The target is a MIP18 family-like domain-containing protein from Thermococcaceae, possibly just one domain of it. The binder is a 122-residue nanobody, numbered sequentially along its chain.

Target sequence: MLGVKEVIDKLRNVVNPFTGIDIVSEGLVTKVIVEDRKVVIYVAFARYTPPGPFAMAITWPVQAKIAREIGRILEEEFEEVEVIDDTTLQRYYPLEEV

Starting nanobody: QVQLQESGGGLVQAGGSLRLSCAVSGSIISIGYVDWYRQAPGKQRELVASLISDFITTYADSVKGRFTITRDNAKNTVYLQMNSLKPEDTAVYYCHAEILVRGGEPTMREYWGQGTQVTVSS

The predicted pose of the binder on its target:
């Protein structure tokens, strides 16, 4: 069973494809909650996205890809994985209602 | 209804080339990213290449310099050009994407293709 430290260590393998920097070193992971077989990852997506349709068009696919990779890596160890915005509480993963 | 369909797989000799296609059909607004995964018998599925936001490309180390991912936005089709193929590249190749789907309220959905077999003989 993985704890918070082990989860953060696994997340260092997720690289922001725009910057080339892992999401932990880049400061995108701001909170991790582990509860039995569930993990929730809070990400600093909305507060670093400039307003406007141009900025959203560029950042949306990158953020979606990062959230997908977080989910994929952690679902090896957890039954439930959520990726949630640390400001708006928007859920980025999973995409479909459970 | 949105669907991803792979094509272009087959049998090729080592050193040869293949181009895989992933055609996206259905009522879509935009494609966020497209991945190519592959899965060899007895192995875990692995990410091979990604095209994100139409211009950011990433590749697994094992395929860098040999594989190129591109998109034809007019056809909603993503290609994986595979050069200098090796027997180790033998696998079923899967297309995967996250897509903003048209509807009453636009929604973001993920989709997988059914896969296409690539076999590289020595």
């Amino acid at each position: 069973m993985l704890g918070v430290k082990e989860v953060i260590d696994k997340l260092r393998n997720v690289v922001n494809p725009f910057t080339g920097i892992d999401i932990v070193s880049e400061g995108l992971v701001t909170k991790v909650i582990v509860e039995d077989r569930k993990v929730v990852i809070y990400v600093a997506f909305a507060r670093y996205t400039p307003p406007g349709p141009f900025a959203m068009a560029i950042t949306w696919p990158v953020q979606a890809k990062i959230a997908r990779e977080i989910g994929r890596i952690l679902e090896e160890e957890f039954e439930e994985v959520e990726v949630i915005d640390d400001t708006t509480l928007q859920r980025y993963y999973p995409l479909e209602e459970v | 209804q949105v669907q991803l369909q792979e094509s272009g797989g087959g049998l090729v000799q080592a050193g040869g080339s293949l181009r895989l296609s992933c055609a996206v059909s259905g009522s879509i607004i935009s494609i966020g990213y497209v991945d190519w995964y592959r899965q060899a018998p007895g192995k875990q599925r692995e990410l091979v290449a990604s095209l994100i936001s139409d211009f950011i490309t990433t590749y697994a180390d094992s395929v860098k310099g040999r594989f190129t991912i591109t998109r034809d936005n007019a056809k909603n089709t993503v290609y994986l050009q595979m050069n200098s193929l090796k027997p180790e590249d033998t696998a079923v190749y899967y297309c995967h994407a996250e897509i903003l789907v048209r509807g009453g309220e636009p929604t973001m959905r993920e989709y997988w293709g059914q896969g296409t077999q690539v076999t590289v003989s020595s």

The target's site combines a helical stretch from Ala57 to Arg72 with two loop segments, Pro17–Phe18 and Leu95–Val98. All structures here are computed, so every effect on binding is a prediction rather than a measurement.

## Variant 1

S53K with L100F is predicted to weaken binding sharply relative to the starting design. Originally, CDR2's Ser53 rests against target Pro61 and CDR3's Leu100 against target Trp60. Both replacements are bulkier and may crowd the helix, but the variant cannot be placed reliably.

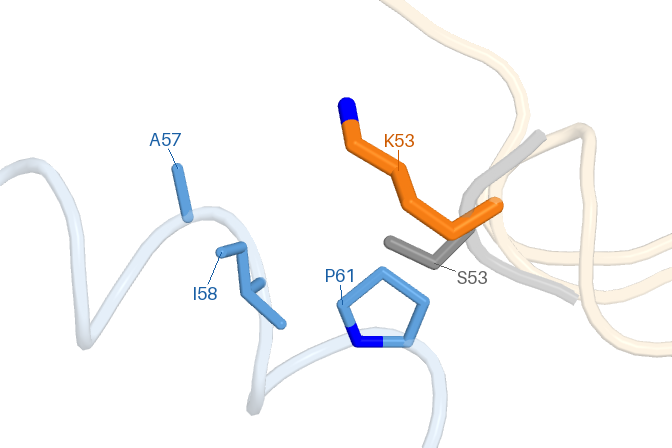
S53K near target Ala57, Ile58 and Pro61, with the old side chain gray, the new one orange and target residues blue. In every panel, a dashed line is a polar contact in that particular model; the text counts only contacts that most of the models share.

## Variant 2

G32R and S53G give a large predicted loss. Gly32 in CDR1 only grazes target Trp60 and Pro61, where arginine may lack room, while glycine at 53 removes a side chain that meets Pro61. No dependable complex emerges to check either idea.

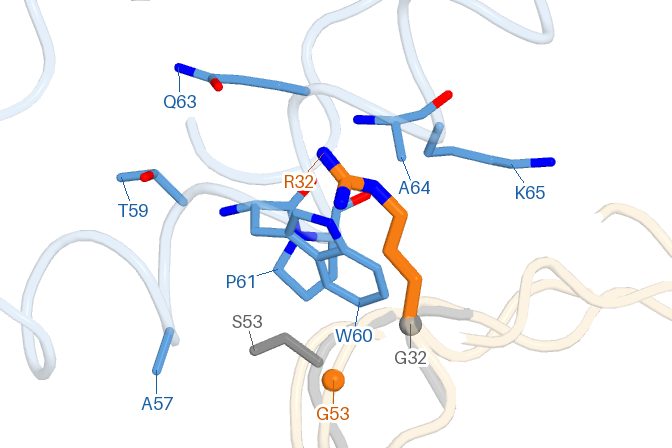
G32R and S53G overlaid on the earlier pose, near target Trp60, Pro61 and Ala64.

## Variant 3

With G32P and S50P, predicted binding is much weaker, and the docking is uncertain. Proline cannot replace CDR2 Ser50's hydrogen bond to target Lys65, and it restricts the backbone at both positions, possibly distorting the loops.

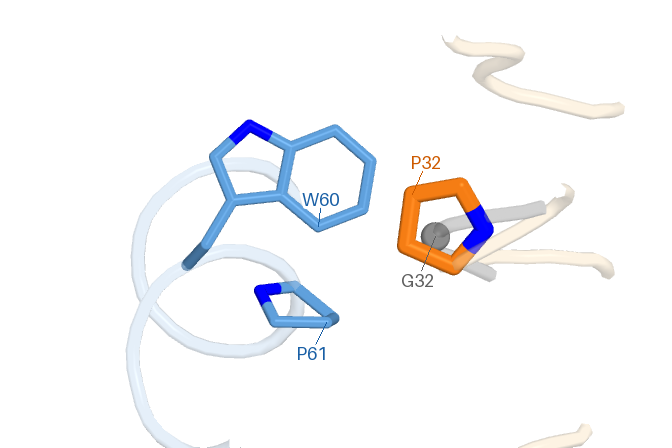
G32P overlaid on the earlier pose, beside target Trp60 and Pro61.

## Variant 4

Y33T plus E110L is predicted to impair binding severely, leaving no trustworthy pose. CDR1's Tyr33 lies across target Ala64, Lys65 and Arg68, and CDR3's Glu110 forms a salt bridge with Arg68. Threonine has less reach and leucine no charge, so either could undermine the hold on this helix.

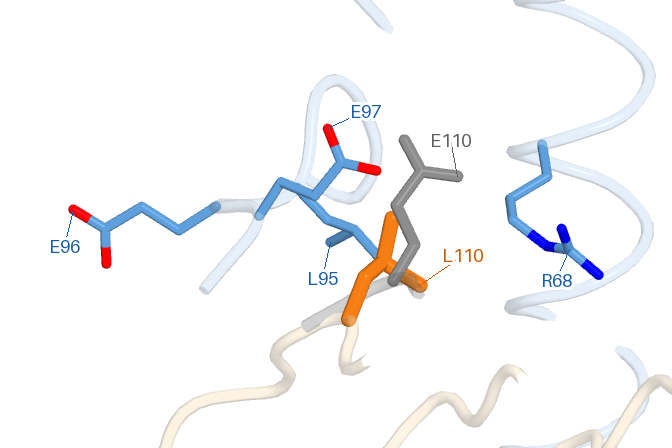
E110L with target Arg68, Leu95, Glu96 and Glu97.

## Variant 5

Combining Y33W and F55T brings a large predicted loss. Tryptophan keeps an aromatic at 33 but may be too wide, while threonine gives up the CDR2 ring that contacts target Phe18. The binding geometry is unresolved, and neither substitution can be singled out.

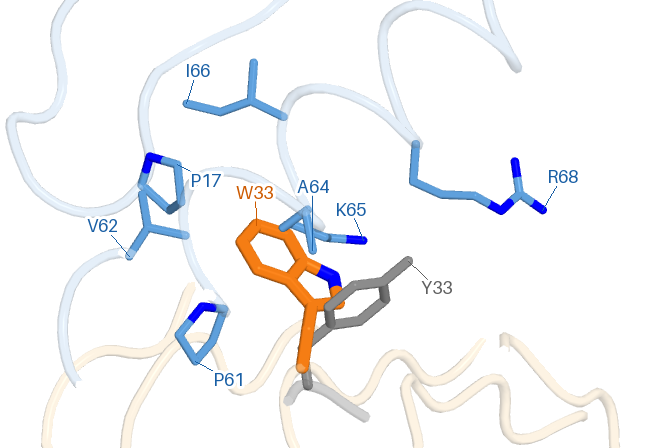
Y33W overlaid on the earlier pose, near target Ala64, Lys65 and Arg68.

## Variant 6

Predicted binding is far weaker with I31A and I56S. CDR1's Ile31 merely brushes target Trp60, whereas CDR2's Ile56 sits against target Pro17 and Phe18. A small polar serine probably covers that nonpolar patch poorly, though the variant's placement is too uncertain to tell.

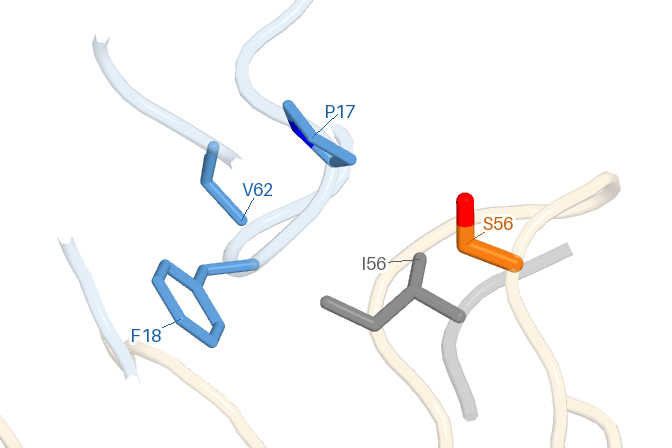
I56S beside target Pro17, Phe18 and Val62.

## Variant 7

S50F and I52L are predicted to weaken binding greatly, with no convincing bound arrangement. Phenylalanine puts a large ring where binder Ser50 hydrogen-bonds to target Lys65. CDR2's Ile52 nestles among target Pro17, Pro61, Val62 and Lys65, where even leucine's different branching might matter.

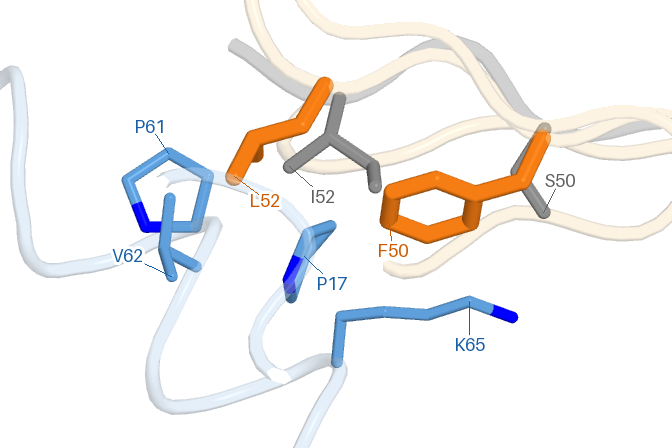
S50F and I52L overlaid on the earlier pose, with target Pro17, Pro61, Val62 and Lys65.

## Variant 8

S30D with I52M produces a large predicted loss and no settled orientation. Aspartate adds charge in CDR1, where Ser30 scarcely reaches target Trp60. Methionine stays hydrophobic, but its flexible, unbranched chain may fill binder Ile52's niche less well.

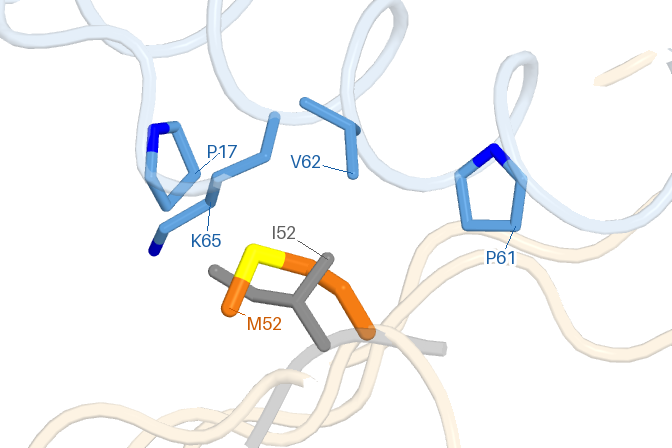
I52M among target Pro17, Pro61, Val62 and Lys65.

## Variant 9

I31K and R109S are predicted to impair binding heavily. Binder Ile31 and CDR3's Arg109 make only glancing contact with target Trp60 and Leu95, respectively. Those contacts do not explain the result, and there is no reliable new pose to inspect.

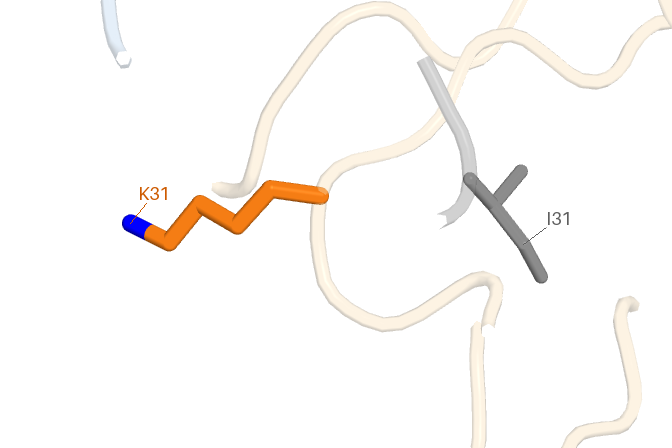
I31K overlaid on the earlier pose, with no target residue close enough to draw.

## Variant 10

With S30R and D35W, predicted binding is much weaker. Binder Ser30 is peripheral, but CDR1's Asp35 forms a salt bridge with target Lys65, despite the like-charged target Glu69 nearby. Tryptophan sacrifices that pairing and adds bulk, a plausible cause, although the complex cannot be modelled with confidence. The starting design remains the running best.

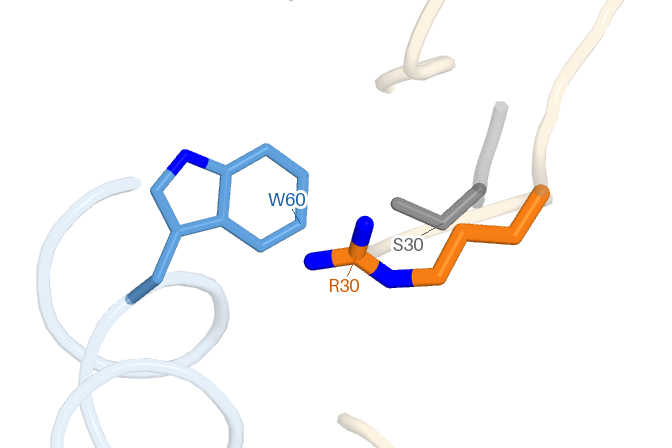
S30R overlaid on the earlier pose, near target Trp60.

## Variant 11

E98V and M108K, both in CDR3, are predicted to strengthen binding. Binder Glu98 touches target Leu95, and its valine replacement reaches both Leu95 and Trp60, suggesting that a nonpolar side chain suits this spot. Binder Lys108 lies against Trp60 as methionine did, and lysine's long chain and charge can both suit an aromatic face.

Elsewhere, framework Tyr37 gains a hydrogen bond to target Arg68 and binder Phe55 meets target Ile58, while binder Tyr33 loses its Arg68 contact. The credit cannot be divided, and both substitutions carry forward as the running best.

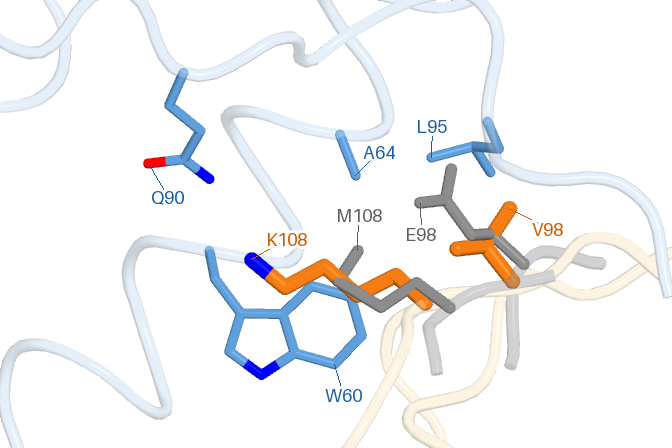
E98V and M108K with target Trp60, Ala64, Gln90 and Leu95.

## Variant 12

Adding L100E and Y111V in CDR3 gives a large predicted gain. Binder Glu100 keeps leucine's contact with target Trp60. Binder Tyr111 has no persistent partner, but valine there meets the target's Val98.

Binder Pro106 and Arg109 also pick up target Glu96, and binder Tyr33 regains Arg68, though binder Phe55 leaves Ile58. The pair may let CDR3 settle closer to the target's terminal loop. This becomes the running best.

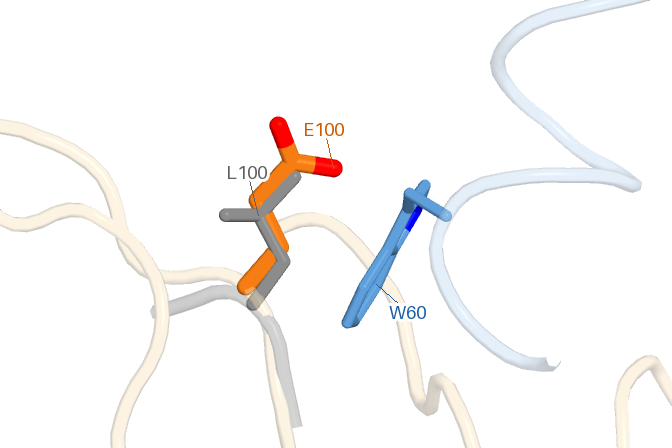
L100E beside target Trp60.

## Variant 13

S53L with V98L is predicted to weaken binding substantially. In the running best, binder Ser53 hydrogen-bonds to the backbone of target Ile58, and leucine trades this for nonpolar contact with Ile58 and Pro61. Binder Leu98 keeps target Trp60 but loses Leu95, and binder Arg109 slips off target Glu96. Extra hydrophobic bulk seems a poor exchange for the earlier fit.

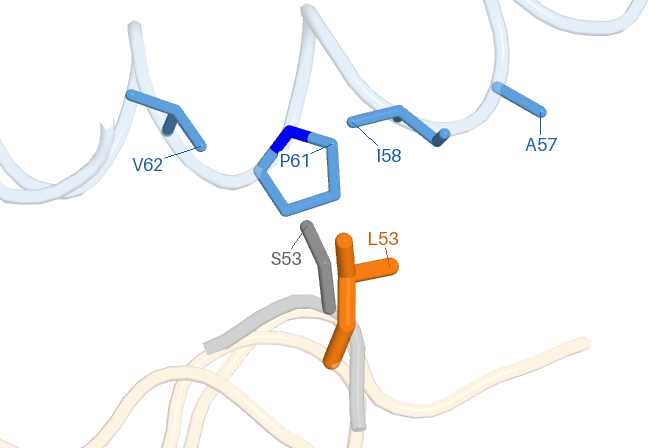
S53L with target Ala57, Ile58, Pro61 and Val62.

## Variant 14

Predicted binding is weaker with P106L and R109A. Leucine at 106 fails to hold proline's contact with target Glu96. Alanine at 109 still touches the target's Val98 but also loses Glu96. Proline's rigidity and arginine's reach and charge may both help CDR3 stay beside this acidic loop.

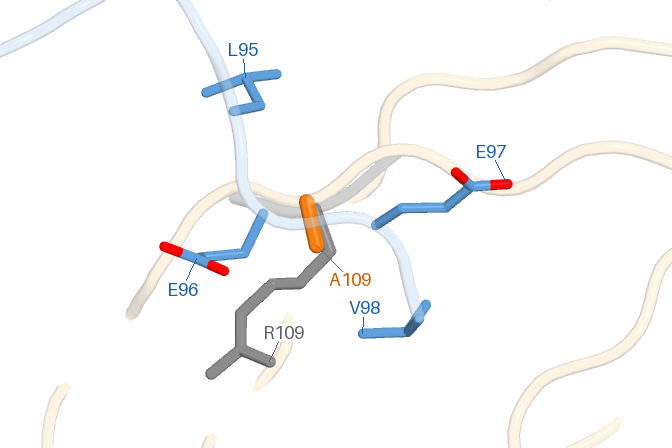
R109A near target Leu95, Glu96, Glu97 and Val98.

## Variant 15

Y33E and I52L bring a large predicted loss, without a credible docked structure. Glutamate might pair with target Lys65 or Arg68, but it lacks the ring that binder Tyr33 spreads over them and Ala64. Leucine again reshapes the side chain facing target Pro17, Pro61 and Val62, though its effect is never isolated.

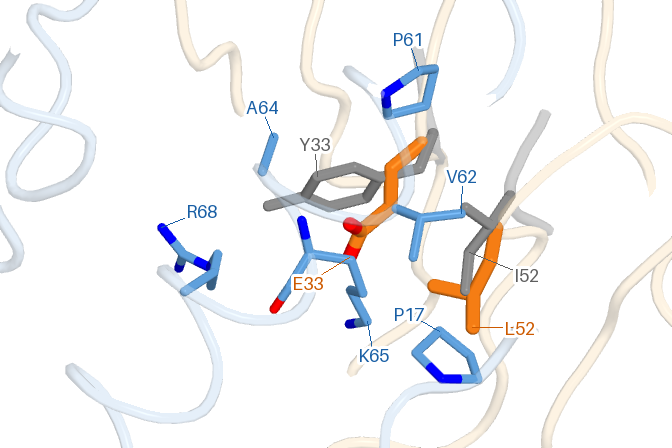
Y33E and I52L overlaid on the earlier pose, near target Pro17, Pro61, Lys65 and Arg68.

## Variant 16

I56A plus K108L is predicted to impair binding greatly. Alanine at 56 loses target Phe18 and hardly reaches Pro17, probably leaving that patch poorly covered. Binder Leu108 still meets target Trp60, but binder Val98 loses Trp60 and binder Pro106 loses target Glu96, suggesting that CDR3 shifts too.

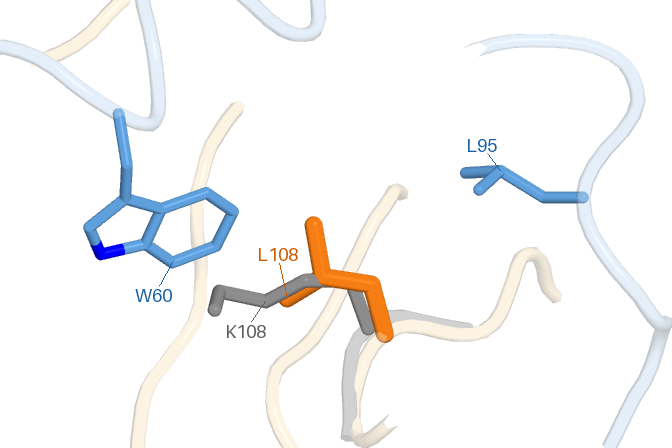
K108L beside target Trp60 and Leu95.

## The overall best

Variant 12 is the overall best, carrying E98V, L100E, M108K and Y111V. Its predicted binding is far stronger than the starting design's, and its interface is confidently modelled.

Final nanobody: QVQLQESGGGLVQAGGSLRLSCAVSGSIISIGYVDWYRQAPGKQRELVASLISDFITTYADSVKGRFTITRDNAKNTVYLQMNSLKPEDTAVYYCHAVIEVRGGEPTKREVWGQGTQVTVSS

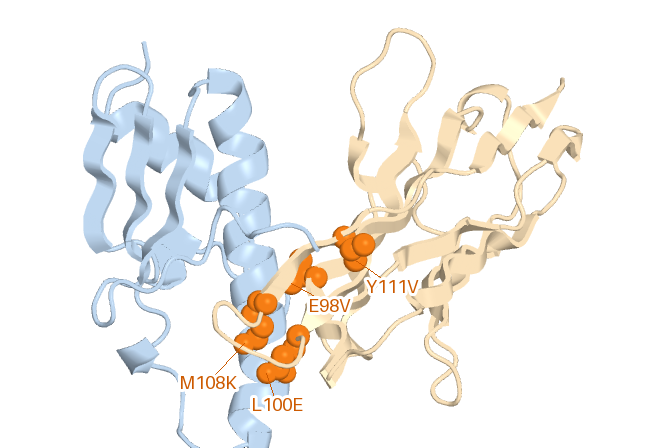
The final complex, with the target pale blue, the binder pale orange and the changed side chains as orange spheres.

## What this target wants

Substitutions come in pairs throughout, so single-position preferences are inferences. Along the target helix, the predictions favor keeping binder Tyr33's ring, acidic Asp35 and Glu110 opposite target Lys65 and Arg68, and small hydrogen-bonding serines at 50 and 53. Hydrophobic binder Ile52, Phe55 and Ile56 cover the target's Pro17–Phe18 patch.

In CDR3, they favor compact Val98 between target Trp60 and Leu95, with the long chains of Glu100 and Lys108 against Trp60. Binder Pro106, Arg109 and Val111 line the target's terminal loop, where binder Glu110 makes backbone hydrogen bonds to target Glu96 and Val98.

The predictions argue against adding bulk at binder positions 50, 53 or 98, shrinking 55 or 56, replacing Tyr33 or Ile52, removing either salt bridge, or giving up the contacts with target Glu96.